# Designing a minibinder against vinculin

Our target is vinculin from Chloroflexota: MSRLIPAAERIVRARELIQKARDLPVPAGAGKYDLTYIAQVKDLLQQARDMVKFISYQPSASAEMKNEVKKIFAEADQANQEILH

We start from this minibinder: MSIKELAKILKGKVNEEAGDLFVEIAELLPEYEKSLKQAISYILMIHSNPNAYSKRKREAILDFLEYLEKKSDPKEAKKVRKLKKLVKKIFKNQ

Computed backbone of the complex, before any changes:
């Protein structure tokens, strides 16, 4: 068993980052059109993708783990759509 | 700093037509003036230091302009589309 951060923990952290993007407070004034806010949402969602992208490169990664990575990318895309559109 | 002052800097350093369009769009859609000023500021920051710019800032500007285009009436949307094309060109040339 690897002494590195397990894939399951990386998946949890990625979903926490997606939730953090969903929970990011909408600024007063410009609201969701505030470009700092838009960039912060996109940064958090990209951090979520980056947290799990290396699982897909591992030759030992199971089909189940690769499927979880695909789900997280879809969840990040859906969050982008629901938060920013 | 006012959008006219920011746009003057953008016109002199980066692109004259884009600067004019930012001012025109802000006059037509004053509720978005703060975001339009942010967009100018981001473009100027990227122009000054392209090696340190954030990919997410470029994406945020283009996302905002696309959103603005969808929320605008046809006449306003034409101006926003033209600005969006110019900003894409500015980013490609950096």
């Amino acid at each position: 068993m690897s002494r590195l951060i397990p894939a399951a923990e990386r998946i949890v952290r990625a979903r926490e980052l997606i939730q953090k993007a969903r929970d990011l407070p909408v600024p007063a004034g410009a609201g969701k059109y505030d470009l700092t806010y838009i960039a912060q949402v996109k940064d958090l969602l990209q951090q979520a993708r980056d947290m799990v992208k290396f699982i897909s490169y591992q030759p030992s990664a199971s089909a189940e783990m690769k499927n979880e990575v695909k789900k997280i990318f879809a969840e990040a895309d859906q969050a982008n759509q629901e938060i920013l559109h | 700093m006012s959008i006219k002052e920011l746009a003057k800097i953008l016109k002199g350093k980066v692109n004259e037509e884009a600067g004019d369009l930012f001012v025109e769009i802000a006059e037509l859609l004053p509720e978005y003036e703060k975001s339009l000023k942010q967009a100018i500021s981001y473009i100027l920051m990227i122009h000054s230091n392209p090696n340190a710019y954030s990919k997410r800032k470029r994406e945020a500007i283009l996302d905002f302009l696309e959103y603005l285009e969808k929320k605008s009436d046809p006449k306003e949307a034409k101006k926003v589309r033209k600005l969006k094309k110019l900003v894409k060109k500015i980013f490609k040339n950096q």

Every structure and every effect on binding here is computed rather than measured.

## Around target Y33, L35 and T36

We begin with Q38Y/Y67F, which is expected to be a much weaker binder than its parent, the starting design. Binder Q38, on helix 3, hydrogen-bonds to target D34 and the backbone of target L35, while binder Y67, on helix 4, hydrogen-bonds to target Y33. The mutant gives up both the amide of Q38 and the hydroxyl of Y67, but it cannot be placed reliably, and we cannot divide the blame. We keep the parent.

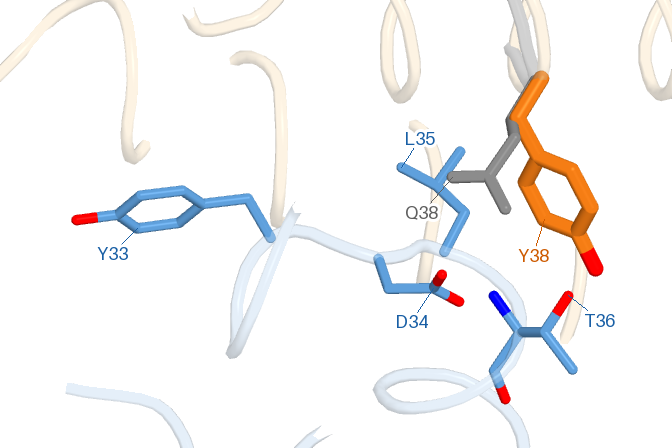
Q38Y is overlaid on the parent's pose, with the old side chain gray, the new one orange, and target Y33, D34, L35 and T36 blue. Only one of the repeated predictions is pictured each time, with dashes for its possible hydrogen bonds; the text follows the consensus of the predictions, so the two can differ.

F64Y is expected to reduce affinity sharply. Binder F64, on helix 4, rests against target Y33 and L35. Tyrosine adds only a hydroxyl, yet the binding arrangement becomes uncertain, perhaps because this greasy patch offers the polar group no partner.

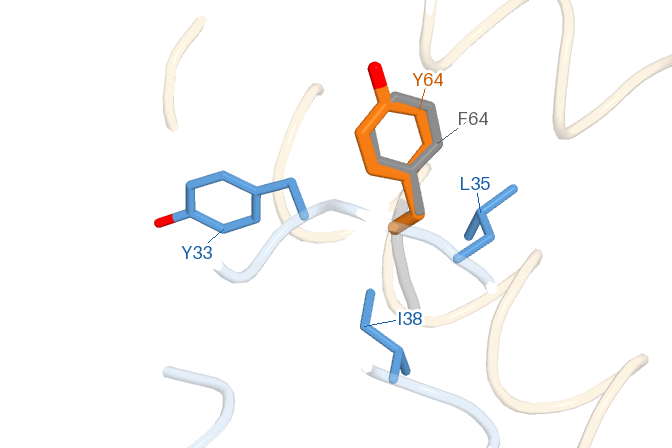
F64Y is shown with target Y33, L35 and I38.

With Y42N, we expect a weaker binder. The parent's tyrosine, on helix 3, leans on target L35 and hydrogen-bonds to target T36. The new contacts are unresolved, but a short, polar asparagine probably cannot cover the leucine as a ring does.

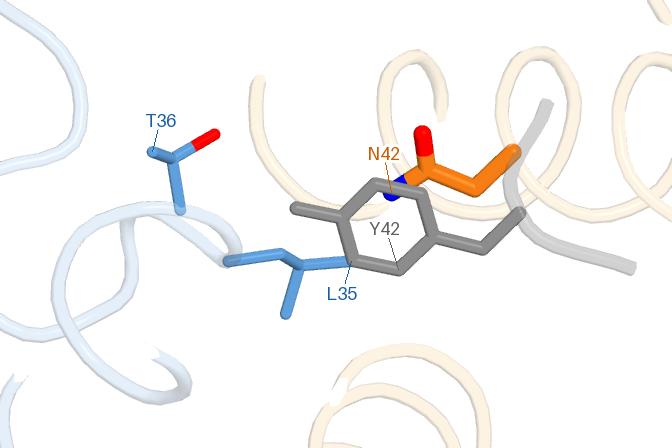
Y42N appears beside target L35 and T36.

## Along the target helix, from I38 to K42

A60F is expected to be a far weaker binder. On helix 4, binder A60 fits its methyl group against target I38 and A39. No dependable complex emerges for the mutant, and a likely reason is that the helices lie too close to admit a ring.

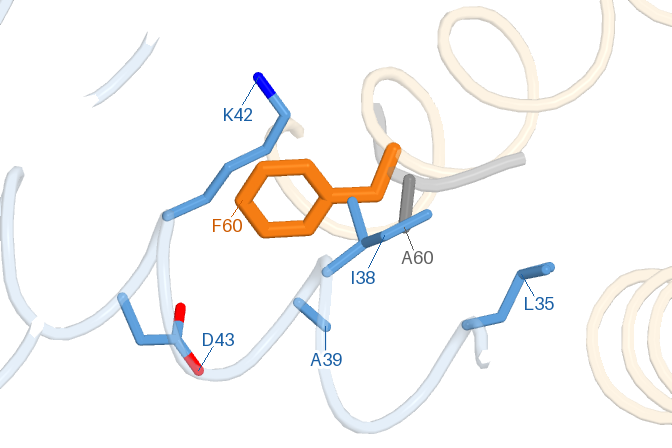
A60F is overlaid on the parent's pose near target I38, A39 and K42.

A60W is also expected to reduce affinity greatly. Its placement is unsettled too, but the same inference applies: an indole needs far more room against target I38 and A39 than alanine does.

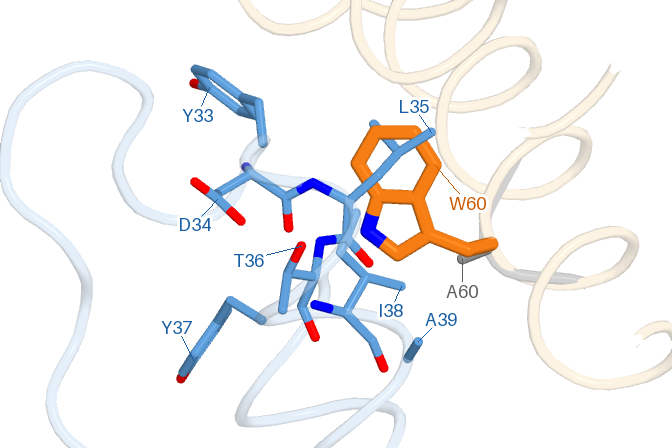
A60W is overlaid on the parent's pose near target L35, I38 and A39.

For E59R, the prediction is a much weaker binder. Binder E59, on helix 4, lies against target K42. We cannot say where the arginine settles, though reversing the charge beside a lysine plausibly turns attraction into repulsion.

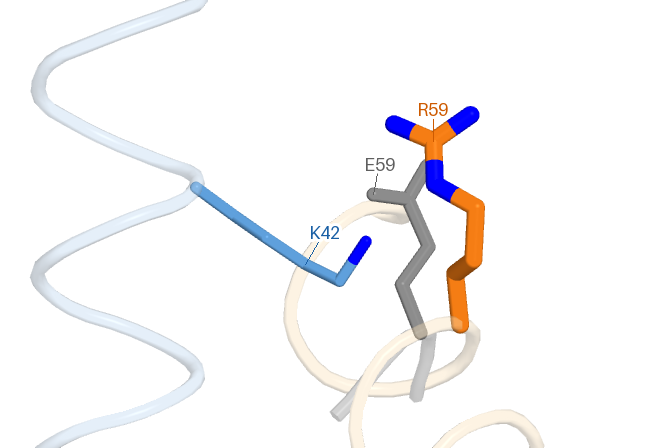
E59R is overlaid on the parent's pose beside target K42.

K34T/D63N is expected to reduce affinity. Binder K34, on helix 3, only grazes target A28, A30 and D34, whereas binder D63, on helix 4, forms a salt bridge with target K42. Losing that bridge is the natural suspect, but the substitutions come together and the mutant's geometry is unclear.

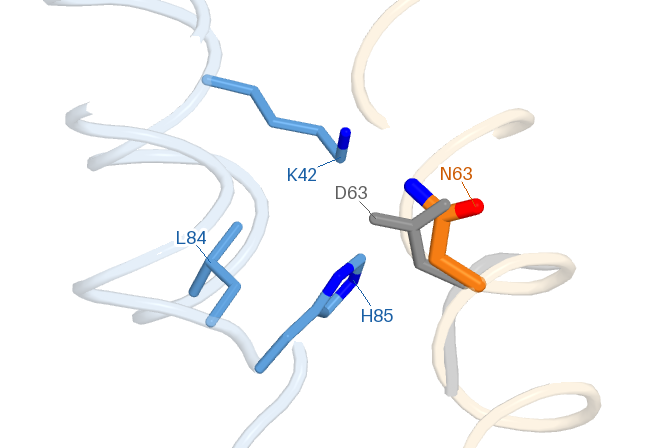
D63N is overlaid on the parent's pose with target K42, L84 and H85.

## The Y33 loop and the adjoining helix

Still working from the starting design, we come to F64M, which is expected to be a weaker binder. Methionine stays hydrophobic, which may be why it costs less than tyrosine. Its contacts are uncertain, but it lacks the flat face that phenylalanine presents to target Y33 and L35.

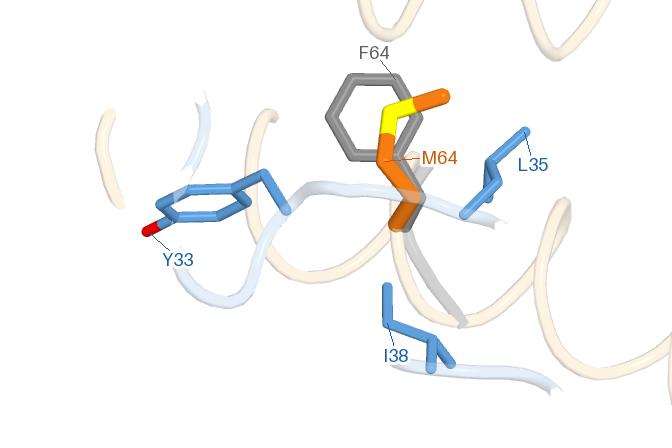
F64M is drawn among target Y33, L35 and I38.

We expect Y32W to reduce affinity substantially. Binder Y32 reaches from a loop to touch target Y33. Tryptophan is aromatic too, so its bulk or shape may be the trouble, but without a trustworthy complex the contacts do not explain the loss.

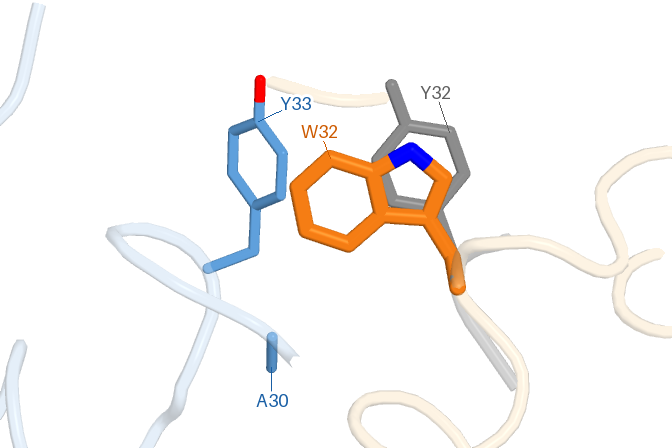
Y32W is overlaid on the parent's pose near target A30 and Y33.

S35W/F64W is predicted to be a far weaker binder. Binder S35, on helix 3, hydrogen-bonds to the backbone of target Y33, a residue that binder F64 also touches. The mutant has no well-defined position on the target. Two indoles may overcrowd this spot, though either alone could be responsible.

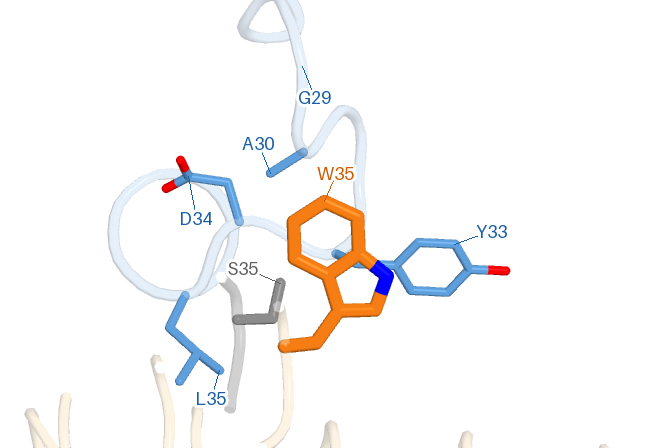
S35W is shown with target A30, Y33, D34 and L35.

Reduced affinity is expected from E59S. Serine is shorter than glutamate and uncharged, so it presumably offers target K42 less, although its placement is doubtful. The milder penalty than with arginine fits the idea that removing the charge costs less than reversing it.

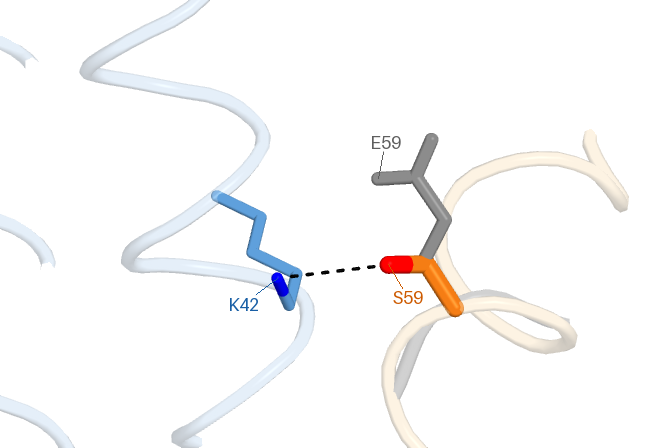
E59S appears next to target K42.

Y42F/I61V is expected to enhance affinity. Binder F42 keeps the ring against target L35 while giving up the hydrogen bonds to target T36. On helix 4, the smaller V61 still touches that leucine, as isoleucine does, and binder Q38 gains contact with target D34. The bonds to T36 therefore look dispensable here, though we cannot credit either substitution alone. This mutant becomes the parent.

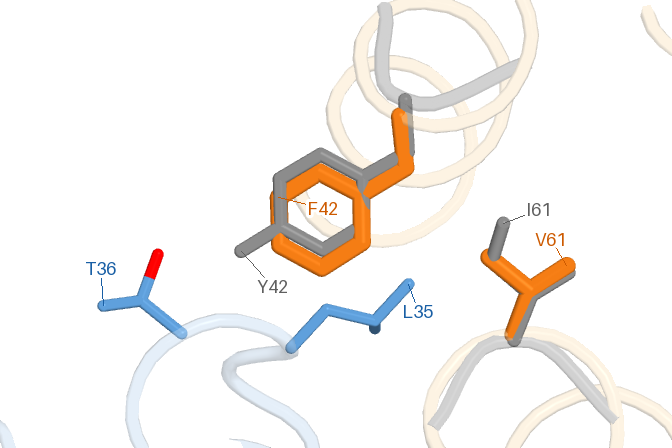
Y42F/I61V is shown with target L35 and T36.

Against this new parent, S35L is expected to be a weaker binder. The binder's new leucine touches target Y33 and L35, but serine's hydrogen bond to the Y33 backbone is gone. Binder Q38, A60 and V61 also lose their packing against target D34, A39 and L35, respectively. The larger side chain may be wedging the surfaces apart, and the serine stays.

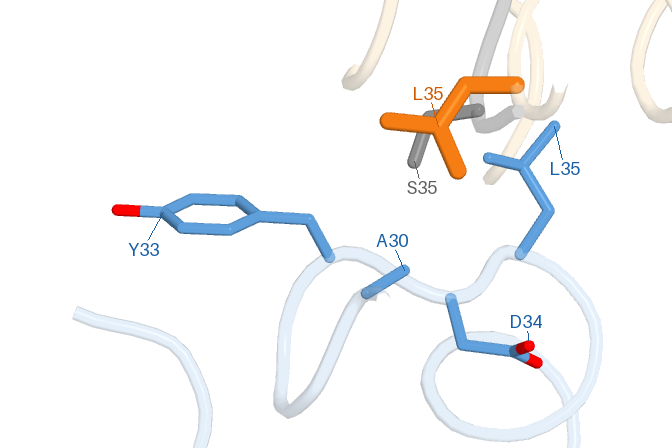
S35L is drawn beside target A30, Y33, D34 and L35.

F42K/A60L is expected to reduce affinity severely. One substitution replaces the ring on target L35 with a charged chain, and the other adds bulk where alanine meets target I38 and A39. Both echo earlier losses at these positions, but we have no reliable structure and cannot separate their effects.

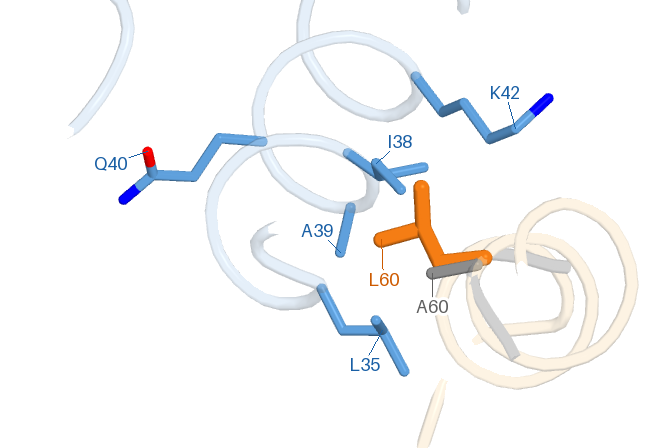
A60L is overlaid on the parent's pose near target L35, I38 and A39.

From F64Q we expect a much weaker binder. A polar amide replaces the ring that covers target Y33 and L35, and the docking becomes ambiguous. Taken with tyrosine and methionine, this suggests that the site prefers a side chain both flat and nonpolar.

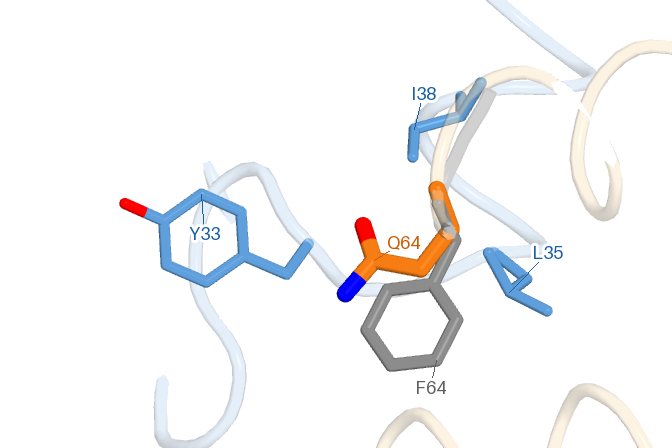
F64Q appears with target Y33, L35 and I38.

## The flanks of binder helix 4

R56M is expected to be a stronger binder. Binder R56 lies along target K42, D43 and Q46, and methionine keeps those contacts. The starting design's salt bridge from R56 to target D43 is already absent in this parent. In the mutant, binder Y53 gains contact with target D43 and binder E59 forms a salt bridge with target K42, while binder D63 loses its packing against that lysine. Methionine may help by covering the same surface without a positive charge beside K42. We carry it forward, along with Y42F/I61V.

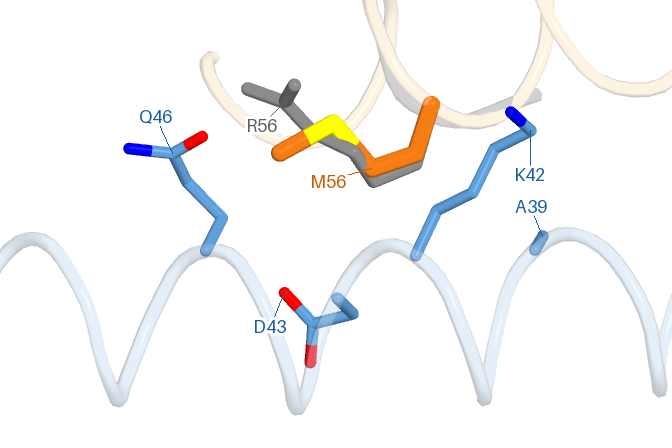
R56M is shown with target A39, K42, D43 and Q46.

Y67R is expected to enhance affinity greatly. In this parent, binder Y67 simply rests on target Y33. Arginine keeps that contact, extends to target L84 and H85, and hydrogen-bonds to the backbones of target K32 and L84. Binder D63 now presses against target I38 and K42, though binder E59 loses its salt bridge. Arginine's long reach and its hydrogen-bond donors suit backbone carbonyls, which apparently outweighs the nearby positive charge of target K32. We keep this substitution too.

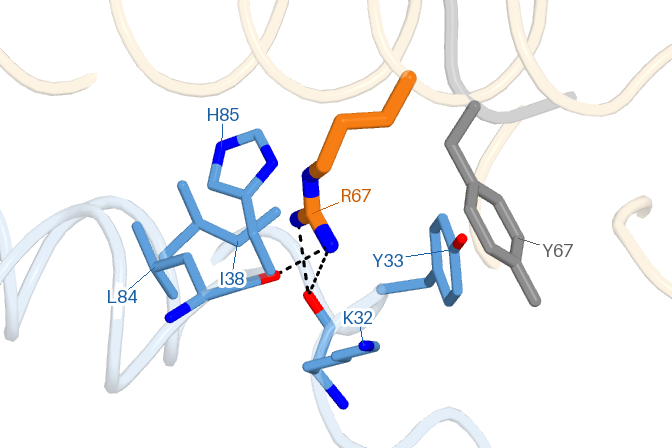
Y67R is drawn among target K32, Y33, I38, L84 and H85.

## The whole interface

The best design overall carries Y42F/R56M/I61V/Y67R and is expected to be a far stronger binder than the starting design: MSIKELAKILKGKVNEEAGDLFVEIAELLPEYEKSLKQAISFILMIHSNPNAYSKMKREAVLDFLERLEKKSDPKEAKKVRKLKKLVKKIFKNQ

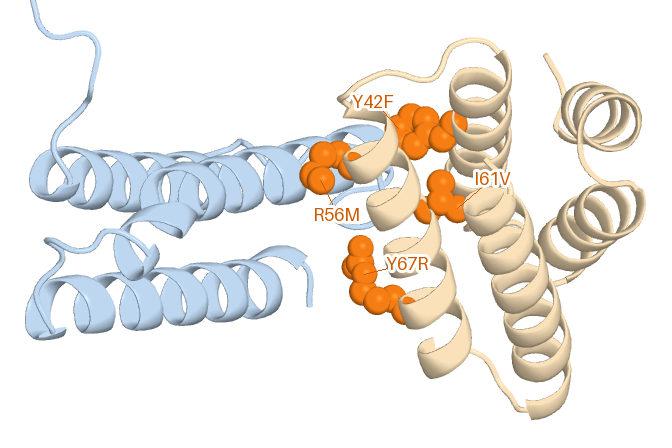
The final complex shows the target in pale blue and the binder in pale orange, with the side chains of Y42F/R56M/I61V/Y67R as orange spheres.

So what does this target want? The predictions favor a nonpolar cover for target Y33 and L35, built from binder F64, a ring at position 42 and an aliphatic residue at 61, with Y32 alongside. Next to that cover, they favor keeping the small S35 and the amide of Q38, which hydrogen-bond to the target backbone.

Along binder helix 4, they favor alanine at 60 against target I38 and A39, acidic residues at 59 and 63 around target K42, and an uncharged methionine at 56. The largest predicted gain comes from arginine at 67, spanning the backbones of target K32 and L84.

On the binder, the predictions argue against extra bulk at 32, 35 and 60, against giving up the ring at 42, against polar groups at 64, and against removing or reversing the negative charge that faces target K42.